# A nanobody against a DUF6514 family protein

We start with a nanobody whose binding loops lie against a largely helical surface of its target, a DUF6514 family protein from Oscillospiraceae. Every structure and every verdict on binding here comes from computation, with no experiment behind it.

Target sequence: MRKWLVGEARCRASQARYYLLEEGPEEDGPSYGVQIELEGEEAAVRDLSPSRERVEDLAEALVRGAVTPVSLRDIVDDWLLG

Starting nanobody: QVQLQESGGGLVQPGGSLRLSCAASGFSSRDLFMYWVRQAPEKGLEWVSTILKRSGKTYYKESVKGRFTVSRDNAKNTLYLQMNSLKPEDAAQYYCATGGGFFDEPEPIYRGQGTQVTVSS

Here is the predicted structure of the unmutated complex.
Amino acid sequence: MRKWLVGEARCRASQARYYLLEEGPEEDGPSYGVQIELEGEEAAVRDLSPSRERVEDLAEALVRGAVTPVSLRDIVDDWLLG
Amino acid sequence: QVQLQESGGGLVQPGGSLRLSCAASGFSSRDLFMYWVRQAPEKGLEWVSTILKRSGKTYYKESVKGRFTVSRDNAKNTLYLQMNSLKPEDAAQYYCATGGGFFDEPEPIYRGQGTQVTVSS
């Protein structure tokens, strides 16, 4: 599994970090997820889509919204409806 | 570029109601949520309510829960805040917003000019 920093957002008196996650077999191509880290908290949702572009767009939207780890599931569930 | 314009503020008596509107344009399919914040004189921005774009799930500051209802008309790209049982502590300039942080310390990337809500005592 590989992990790239997509962006950071100021959250409270700290910095939230937002990552794109990549995993999956070479033959079928990778699958992508997202991760948020904030003040020792973290949350991740893996295997969201084989499309890097779609999941990277989600990660960028998470940065724009300064989404917290505890809210990640709600936001992802909302995003999946599209 | 997102553009937001609030309206519907005014003067009400305690216990009264107001409905705020926010006309939005320039939204992309990637924007995930909209929210309301407010600012009383000599105070910082205070988060009031959030609505998620696709599901329409709503979140409220505890002190307004049960009295305020946030809603959205996707066809008109308009956000609403129905405020019932208004109290003097609700008096503030109200802004609709997107982007940035919300909840405890809102830092909107986009917000409108605001609309004033005054509750007479």
């Amino acid at each position: 599994m590989r992990k790239w920093l997509v962006g950071e957002a100021r959250c409270r008196a700290s910095q939230a970090r937002y990552y794109l996650l990549e995993e999956g077999p070479e033959e079928d191509g990778p699958s992508y997820g997202v991760q948020i880290e904030l003040e020792g908290e973290e949350a991740a949702v893996r295997d969201l889509s084989p499309s890097r572009e779609r999941v990277e767009d989600l990660a960028e939207a998470l940065v724009r919204g300064a989404v917290t780890p505890v809210s990640l599931r709600d936001i992802v569930d909302d995003w999946l409806l599209g | 570029q997102v553009q937001l314009q609030e309206s519907g503020g005014g003067l009400v008596q305690p216990g009264g109601s107001l409905r705020l509107s926010c006309a939005a344009s320039g939204f992309s399919s990637r924007d995930l949520f909209m929210y309301w914040v407010r600012q009383a004189p000599e105070k910082g921005l205070e988060w009031v309510s959030t609505i998620l774009k696709r599901s329409g799930k709503t979140y409220y500051k505890e002190s307004v829960k049960g009295r305020f209802t946030v809603s959205r008309d996707n066809a008109k790209n308009t956000l609403y805040l129905q405020m019932n049982s208004l109290k003097p502590e609700d008096a503030a300039q109200y802004y609709c917003a997107t982007g940035g942080g919300f909840f405890d310390e809102p830092e909107p990337i986009y917000r409108g000019q605001g609309t004033q809500v005054t509750v007479s005592s």

Numbering runs sequentially along each chain and follows no antibody scheme. In the binder's CDR1, Arg30 rests on target Arg64, and Leu32 sits against target Ala61, Leu62 and Ile75. In CDR2, Leu52, Arg54 and Ser55 gather around target Asp78, while Lys57 and Tyr59 engage target Asp74. Every mutation is in the binder, and each design is built on and compared with the best so far, which we call the baseline.

## CDR2 and CDR1 on the target's helices

Take p.Ser55Gln. The serine hydrogen-bonds to target Asp78 through both backbone and side chain. Against the baseline, the mutation likely ties on predicted binding, so we keep serine. Glutamine retains the backbone bond and reaches target Leu81, apparently trading one polar contact for another.

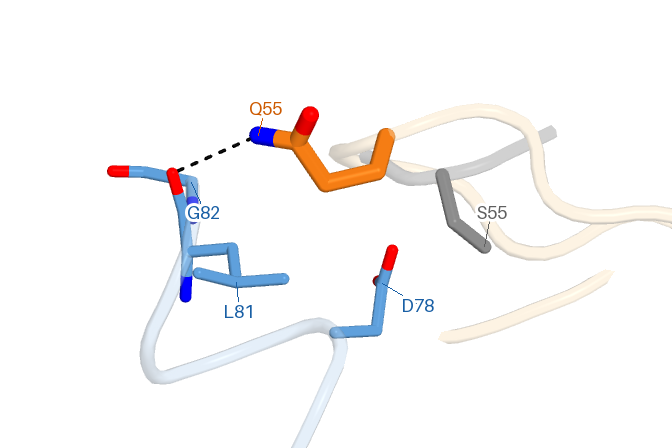
Here is p.Ser55Gln, with the old side chain gray, the new one orange, and target Asp78, Leu81 and Gly82 blue. Dashes in these pictures mark polar contacts in a single prediction; only those that persist from model to model count as bonds in the text.

Next, p.Leu52Asn replaces a leucine lying against target Asp74 and Asp78. It leaves the nanobody a far weaker binder in the prediction, and we drop it. No reliable pose emerges, but I suspect that this spot needs nonpolar packing despite its acidic neighbors.

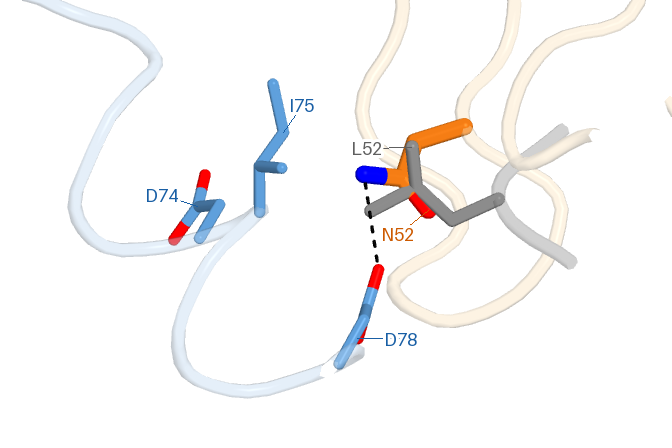
We see p.Leu52Asn beside target Asp74, Ile75 and Asp78.

Now pair p.Leu32Asp with p.Tyr59Leu. The leucine touches target Ala61, Leu62 and Ile75, and the tyrosine hydrogen-bonds to target Asp74. The pair is likely a setback and is not kept. The placement becomes uncertain. Putting charge into a greasy patch could be responsible, as could losing the hydroxyl.

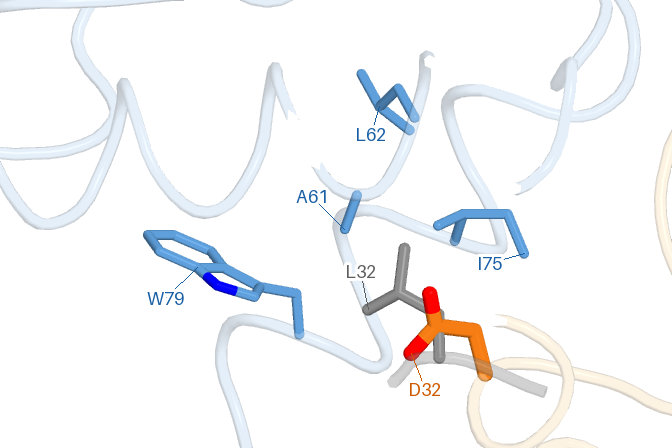
This view shows p.Leu32Asp with target Ala61, Leu62, Ile75 and Trp79.

With p.Phe33Asn we modify a residue that only grazes target Gly65 and Val67. Predicted affinity falls sharply, so phenylalanine stays. There is no dependable pose, and such light contacts hardly explain the loss. Perhaps the ring supports the binder's own loops.

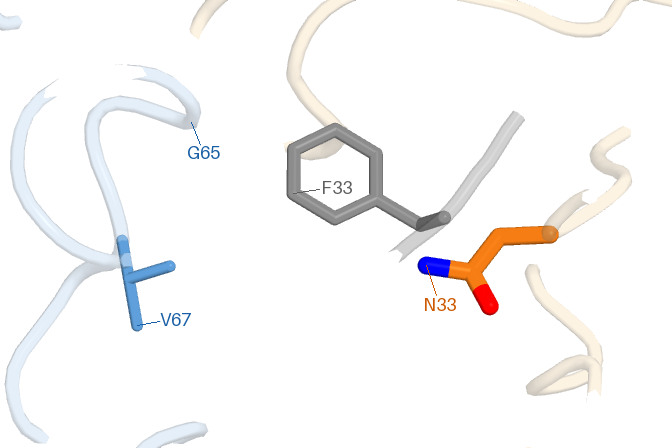
Target Gly65 and Val67 accompany p.Phe33Asn.

## CDR3 and the target's strand

The mutation p.Glu107Phe replaces a glutamate with no lasting target contact. This design's computed affinity is higher than the baseline's, and we carry it forward. The ring lies against target Cys11 and Arg12, plausibly turning an idle position into useful packing. Elsewhere, binder Ser28 gains a hydrogen bond to target Arg64, and binder Arg30 a salt bridge to target Glu60.

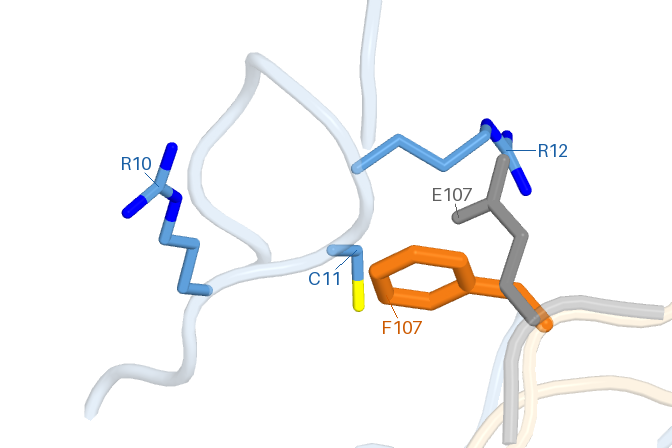
With the old binder laid onto the new pose, p.Glu107Phe appears beside target Arg10, Cys11 and Arg12.

Consider p.Gly101Asn with p.Ile109Asp. The glycine brushes target Ala66 and Thr68, and the isoleucine leans on that same alanine. Against the baseline, the pair likely loses on predicted binding, and we discard it. Asn101 bonds to the backbone of target Arg10, but Asp109 leaves the alanine, and binder Leu32 and Phe33 lose contact with target Ile75. The lost packing may outweigh the new bond.

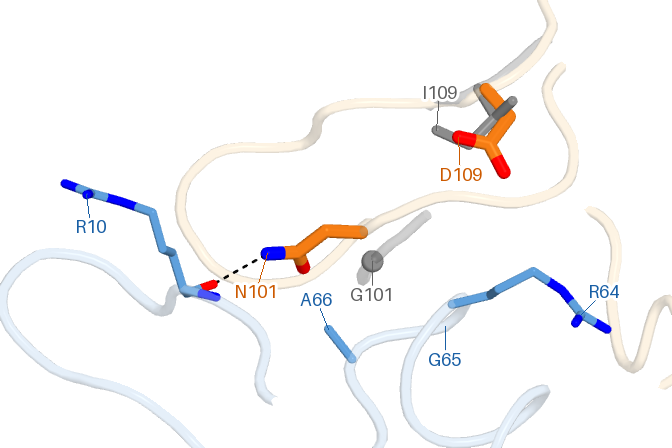
This overlay on the new pose shows p.Gly101Asn and p.Ile109Asp with target Arg10, Arg64, Gly65 and Ala66.

## The charged side of CDR1

In p.Asp31Gln, we replace an aspartate that forms a salt bridge with target Arg64. That leaves an about equally good binder, as modelled, and the baseline stands. Glutamine finds no steady partner, suggesting that the bridge adds little net benefit.

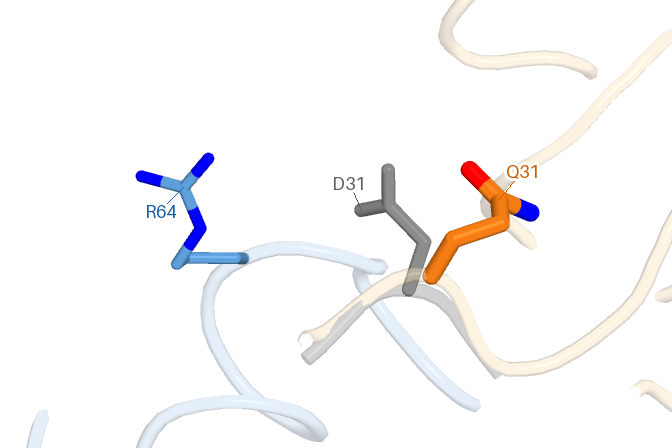
Here p.Asp31Gln is drawn with target Arg64.

Now combine p.Arg30Asn and p.Ser55Pro. In the baseline, the arginine pairs with target Asp57 and Glu60, and the serine bonds to target Asp78. The combination is likely a setback, so neither is kept. We get no trustworthy pose. Proline lacks both the hydroxyl and the backbone NH, which makes it a suspect, but we cannot separate the two mutations.

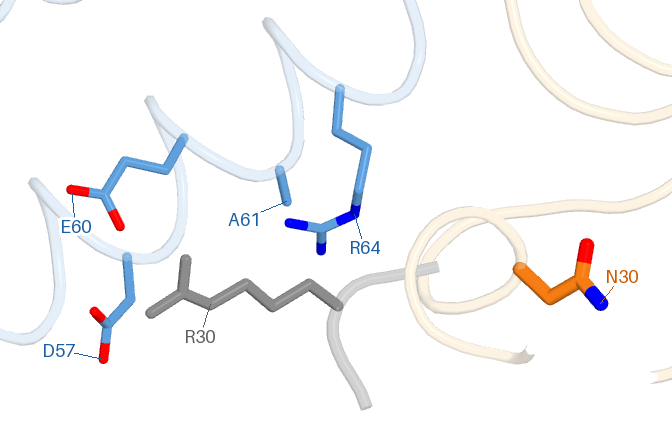
Laid onto the earlier pose, p.Arg30Asn appears with target Asp57, Glu60, Ala61 and Arg64.

Through p.Arg30His and p.Gly99Leu, we modify that same bridging arginine and a glycine that skims target Gly65. Predicted affinity holds about steady, and the baseline is unchanged. Histidine rests on target Arg64 and leucine on target Gly65, while the salt bridges from binder positions 30 and 31 disappear. Either the new packing compensates or those bridges matter little.

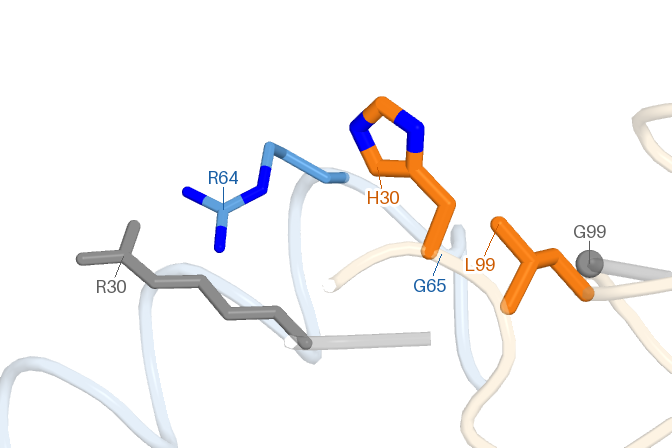
Target Arg64 and Gly65 accompany p.Arg30His and p.Gly99Leu in an overlay on the new pose.

## CDR2 around target Asp78

With p.Leu52Tyr we return to the leucine, which now rests on target Asp78. This design's modelled affinity seems lower than the baseline's, and we set it aside. Tyrosine touches more of the target, covering Asp74, Ile75 and Asp78, yet binder Arg30 and Phe102 lose packing. The larger ring may nudge the other loops out of place.

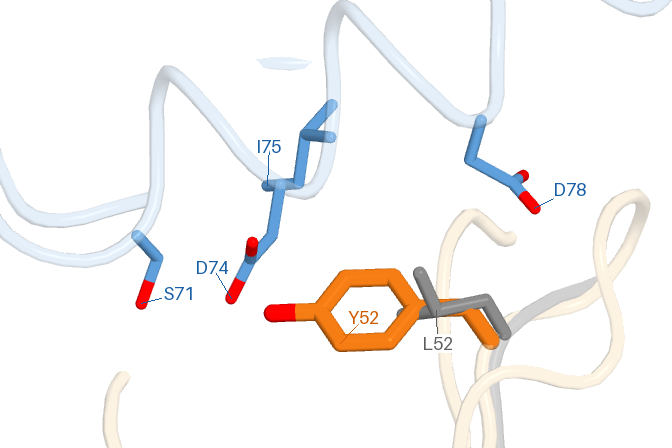
We see p.Leu52Tyr with target Ser71, Asp74, Ile75 and Asp78.

What about p.Leu52Ile, at the same contact with target Asp78? It likely loses to the baseline on predicted binding, so leucine stays. No convincing pose results. Isoleucine is just as greasy but branches nearer the backbone, so the three substitutions together suggest that leucine's particular shape matters.

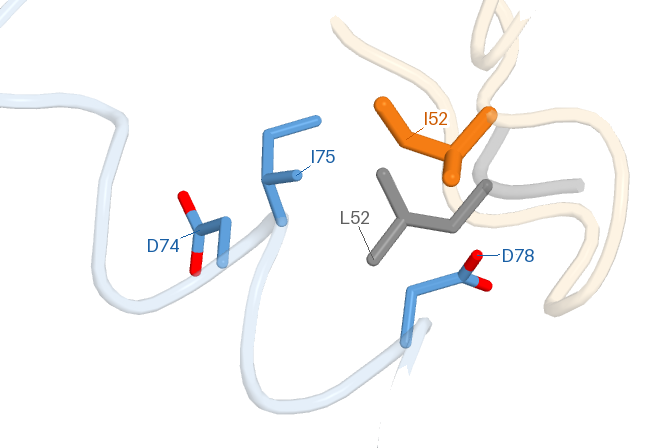
Target Asp74, Ile75 and Asp78 are drawn around p.Leu52Ile.

The mutation p.Arg54Val replaces an arginine that stretches across target Asp78, Trp79 and Gly82, bonding to the tryptophan's backbone. It leaves the nanobody a stronger predicted binder and gives us a new baseline. Valine keeps the backbone bond to target Asp78 and settles against that residue and target Leu81. A compact nonpolar group may suit this helix end, with less flexibility to lose on binding.

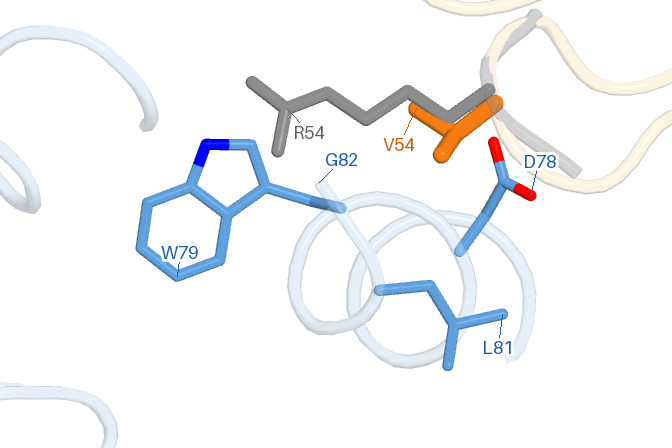
Here is p.Arg54Val beside target Asp78, Trp79, Leu81 and Gly82.

Next come p.Ser28Thr and p.Val54Arg together. The serine only brushes target Arg64, while the valine sits on target Asp78 and Leu81. This is likely a setback, and we keep the baseline. Threonine makes no stable contact, and arginine resumes its old arrangement without target Leu81. Given the previous design, position 54 is the probable cause.

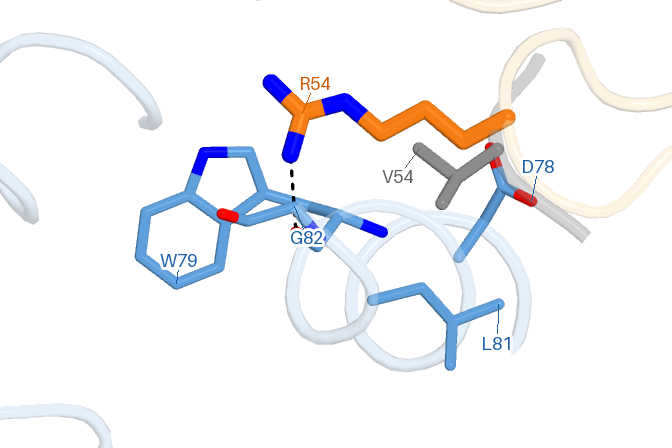
This view shows p.Val54Arg with target Asp78, Trp79, Leu81 and Gly82.

## Around target Arg12, Arg64 and Ser71

Through p.Phe107Gln, we modify the ring that lies on target Cys11, Arg12 and Thr68. Computed affinity holds roughly steady, and phenylalanine is retained. Glutamine rests on target Arg10 instead. Binder Gly100 loses its backbone bond to target Gly65, while binder Lys57 gains a salt bridge to target Asp74. These shifts may cancel, so an aromatic ring does not appear essential here.

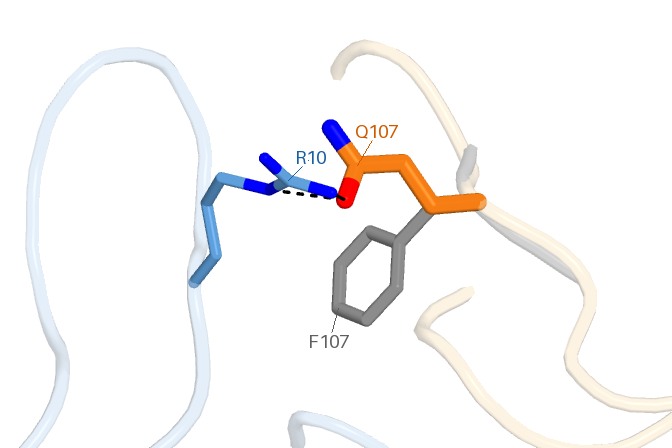
An overlay on the new pose shows p.Phe107Gln with target Arg10.

Now take p.Lys53Arg with p.Glu105Asp. The lysine's backbone bonds to target Asp78, and the glutamate scarcely reaches target Arg12. This design's predicted affinity seems higher than the baseline's, so both mutations go forward. Arg53 keeps the backbone bond, Asp105 makes a salt bridge and a backbone hydrogen bond with target Arg12, and binder Arg30 regains target Glu60. Either mutation could be behind the gain.

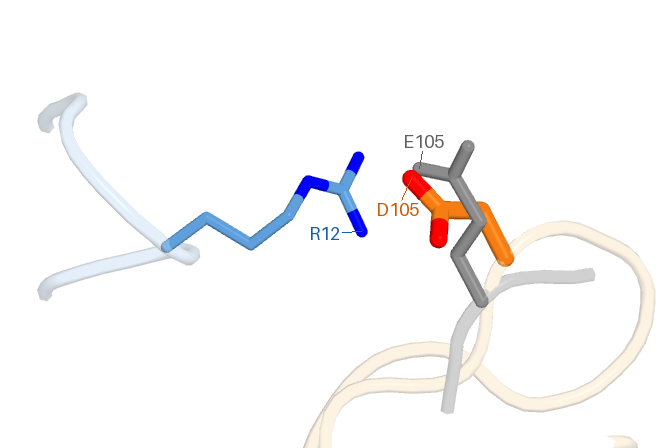
We see p.Glu105Asp next to target Arg12.

Here is p.Ser28Thr alone, at the serine's glancing contact with target Arg64. Against the baseline, it likely ties on computed binding, and serine remains. Threonine touches just as lightly, which supports blaming position 54 in the earlier pairing.

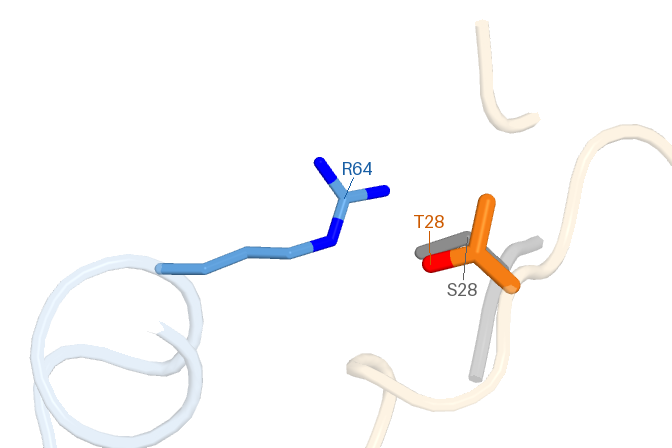
Target Arg64 is shown with p.Ser28Thr.

In p.Phe102His, we exchange a ring that presses on target Ser71. The result is predicted to be a much weaker binder and is not kept. Histidine hydrogen-bonds to that serine, while binder Arg30 loses its hold on target Glu60 and Ala61. A polar bond seems a poor substitute for the larger hydrophobic face.

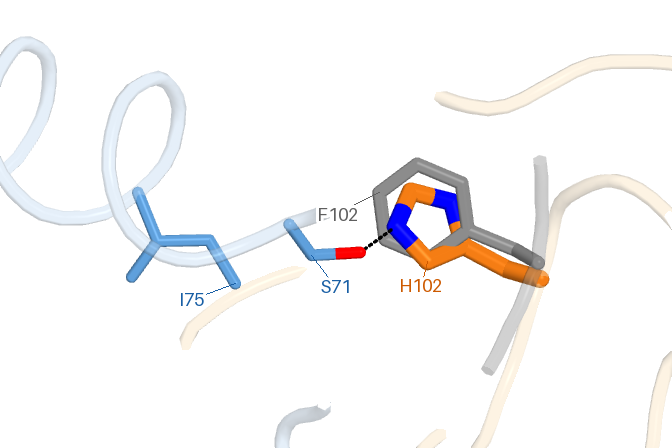
Here p.Phe102His appears beside target Ser71 and Ile75.

Then p.Asp105Glu lengthens the aspartate that bridges and hydrogen-bonds to target Arg12. It is likely an improvement and becomes the baseline. Glutamate merely rests against that arginine, so the contacts do not explain the gain. Notice, though, that restoring it leaves p.Lys53Arg as the only change from the baseline before that pair, which points to Arg53 as the helpful mutation.

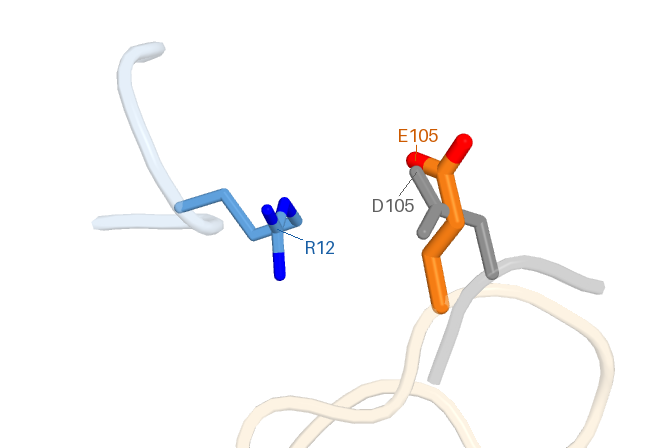
This view shows p.Asp105Glu with target Arg12.

With p.Phe102Pro, we modify the ring now lying against target Ser71 and Ile75. Predicted affinity falls steeply, and phenylalanine stays. Proline hardly reaches the serine, and binder Phe103 shifts from target Val70 to Asp74. As with histidine, losing the broad nonpolar ring probably hurts, and proline may also bend the loop.

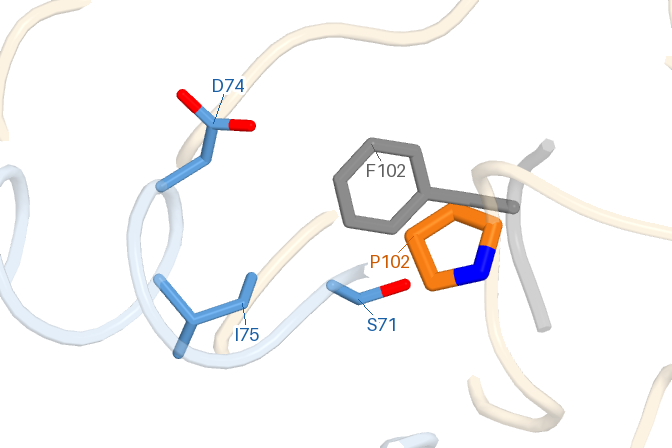
Target Ser71, Asp74 and Ile75 are drawn with p.Phe102Pro.

## The whole interface

The best design carries p.Lys53Arg, p.Arg54Val and p.Glu107Phe. It has a confidently modelled interface and is predicted to bind far better than the start.

Its sequence: QVQLQESGGGLVQPGGSLRLSCAASGFSSRDLFMYWVRQAPEKGLEWVSTILRVSGKTYYKESVKGRFTVSRDNAKNTLYLQMNSLKPEDAAQYYCATGGGFFDEPFPIYRGQGTQVTVSS

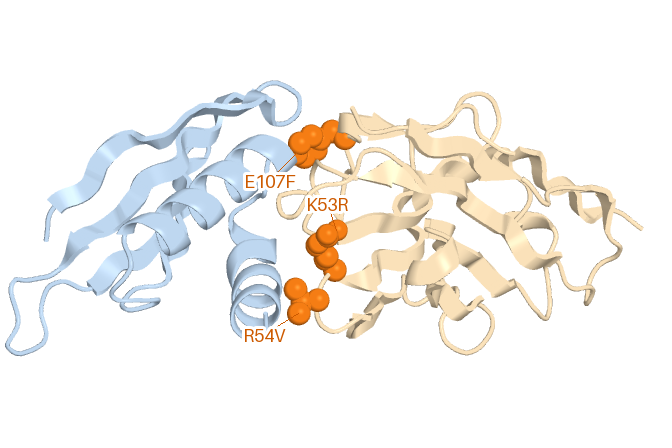
The whole complex shows the target in pale blue and the binder in pale orange, with side chains that differ from the start as orange spheres.

So what does this target want? The predictions favor well-fitted hydrophobic side chains along its helix from Val70 to Leu81. On the binder, that most clearly means phenylalanine at 33 and 102, leucine at 52 and compact valine at 54. Leu32 and Tyr59 also look worth keeping, though they are only changed together.

Around that core, the favored design holds target Asp78 through the backbone of binder residues 53 to 55. The predictions prefer arginine at 53, glutamate over aspartate at 105, and an uncharged side chain that can pack, such as phenylalanine or glutamine, at 107. Binder positions 28, 30, 31 and 55 tolerate some change.

The predictions argue against polar replacements in the core, a different shape at 52, and proline at 102 or possibly 55. They also caution against giving up good packing to gain a hydrogen bond.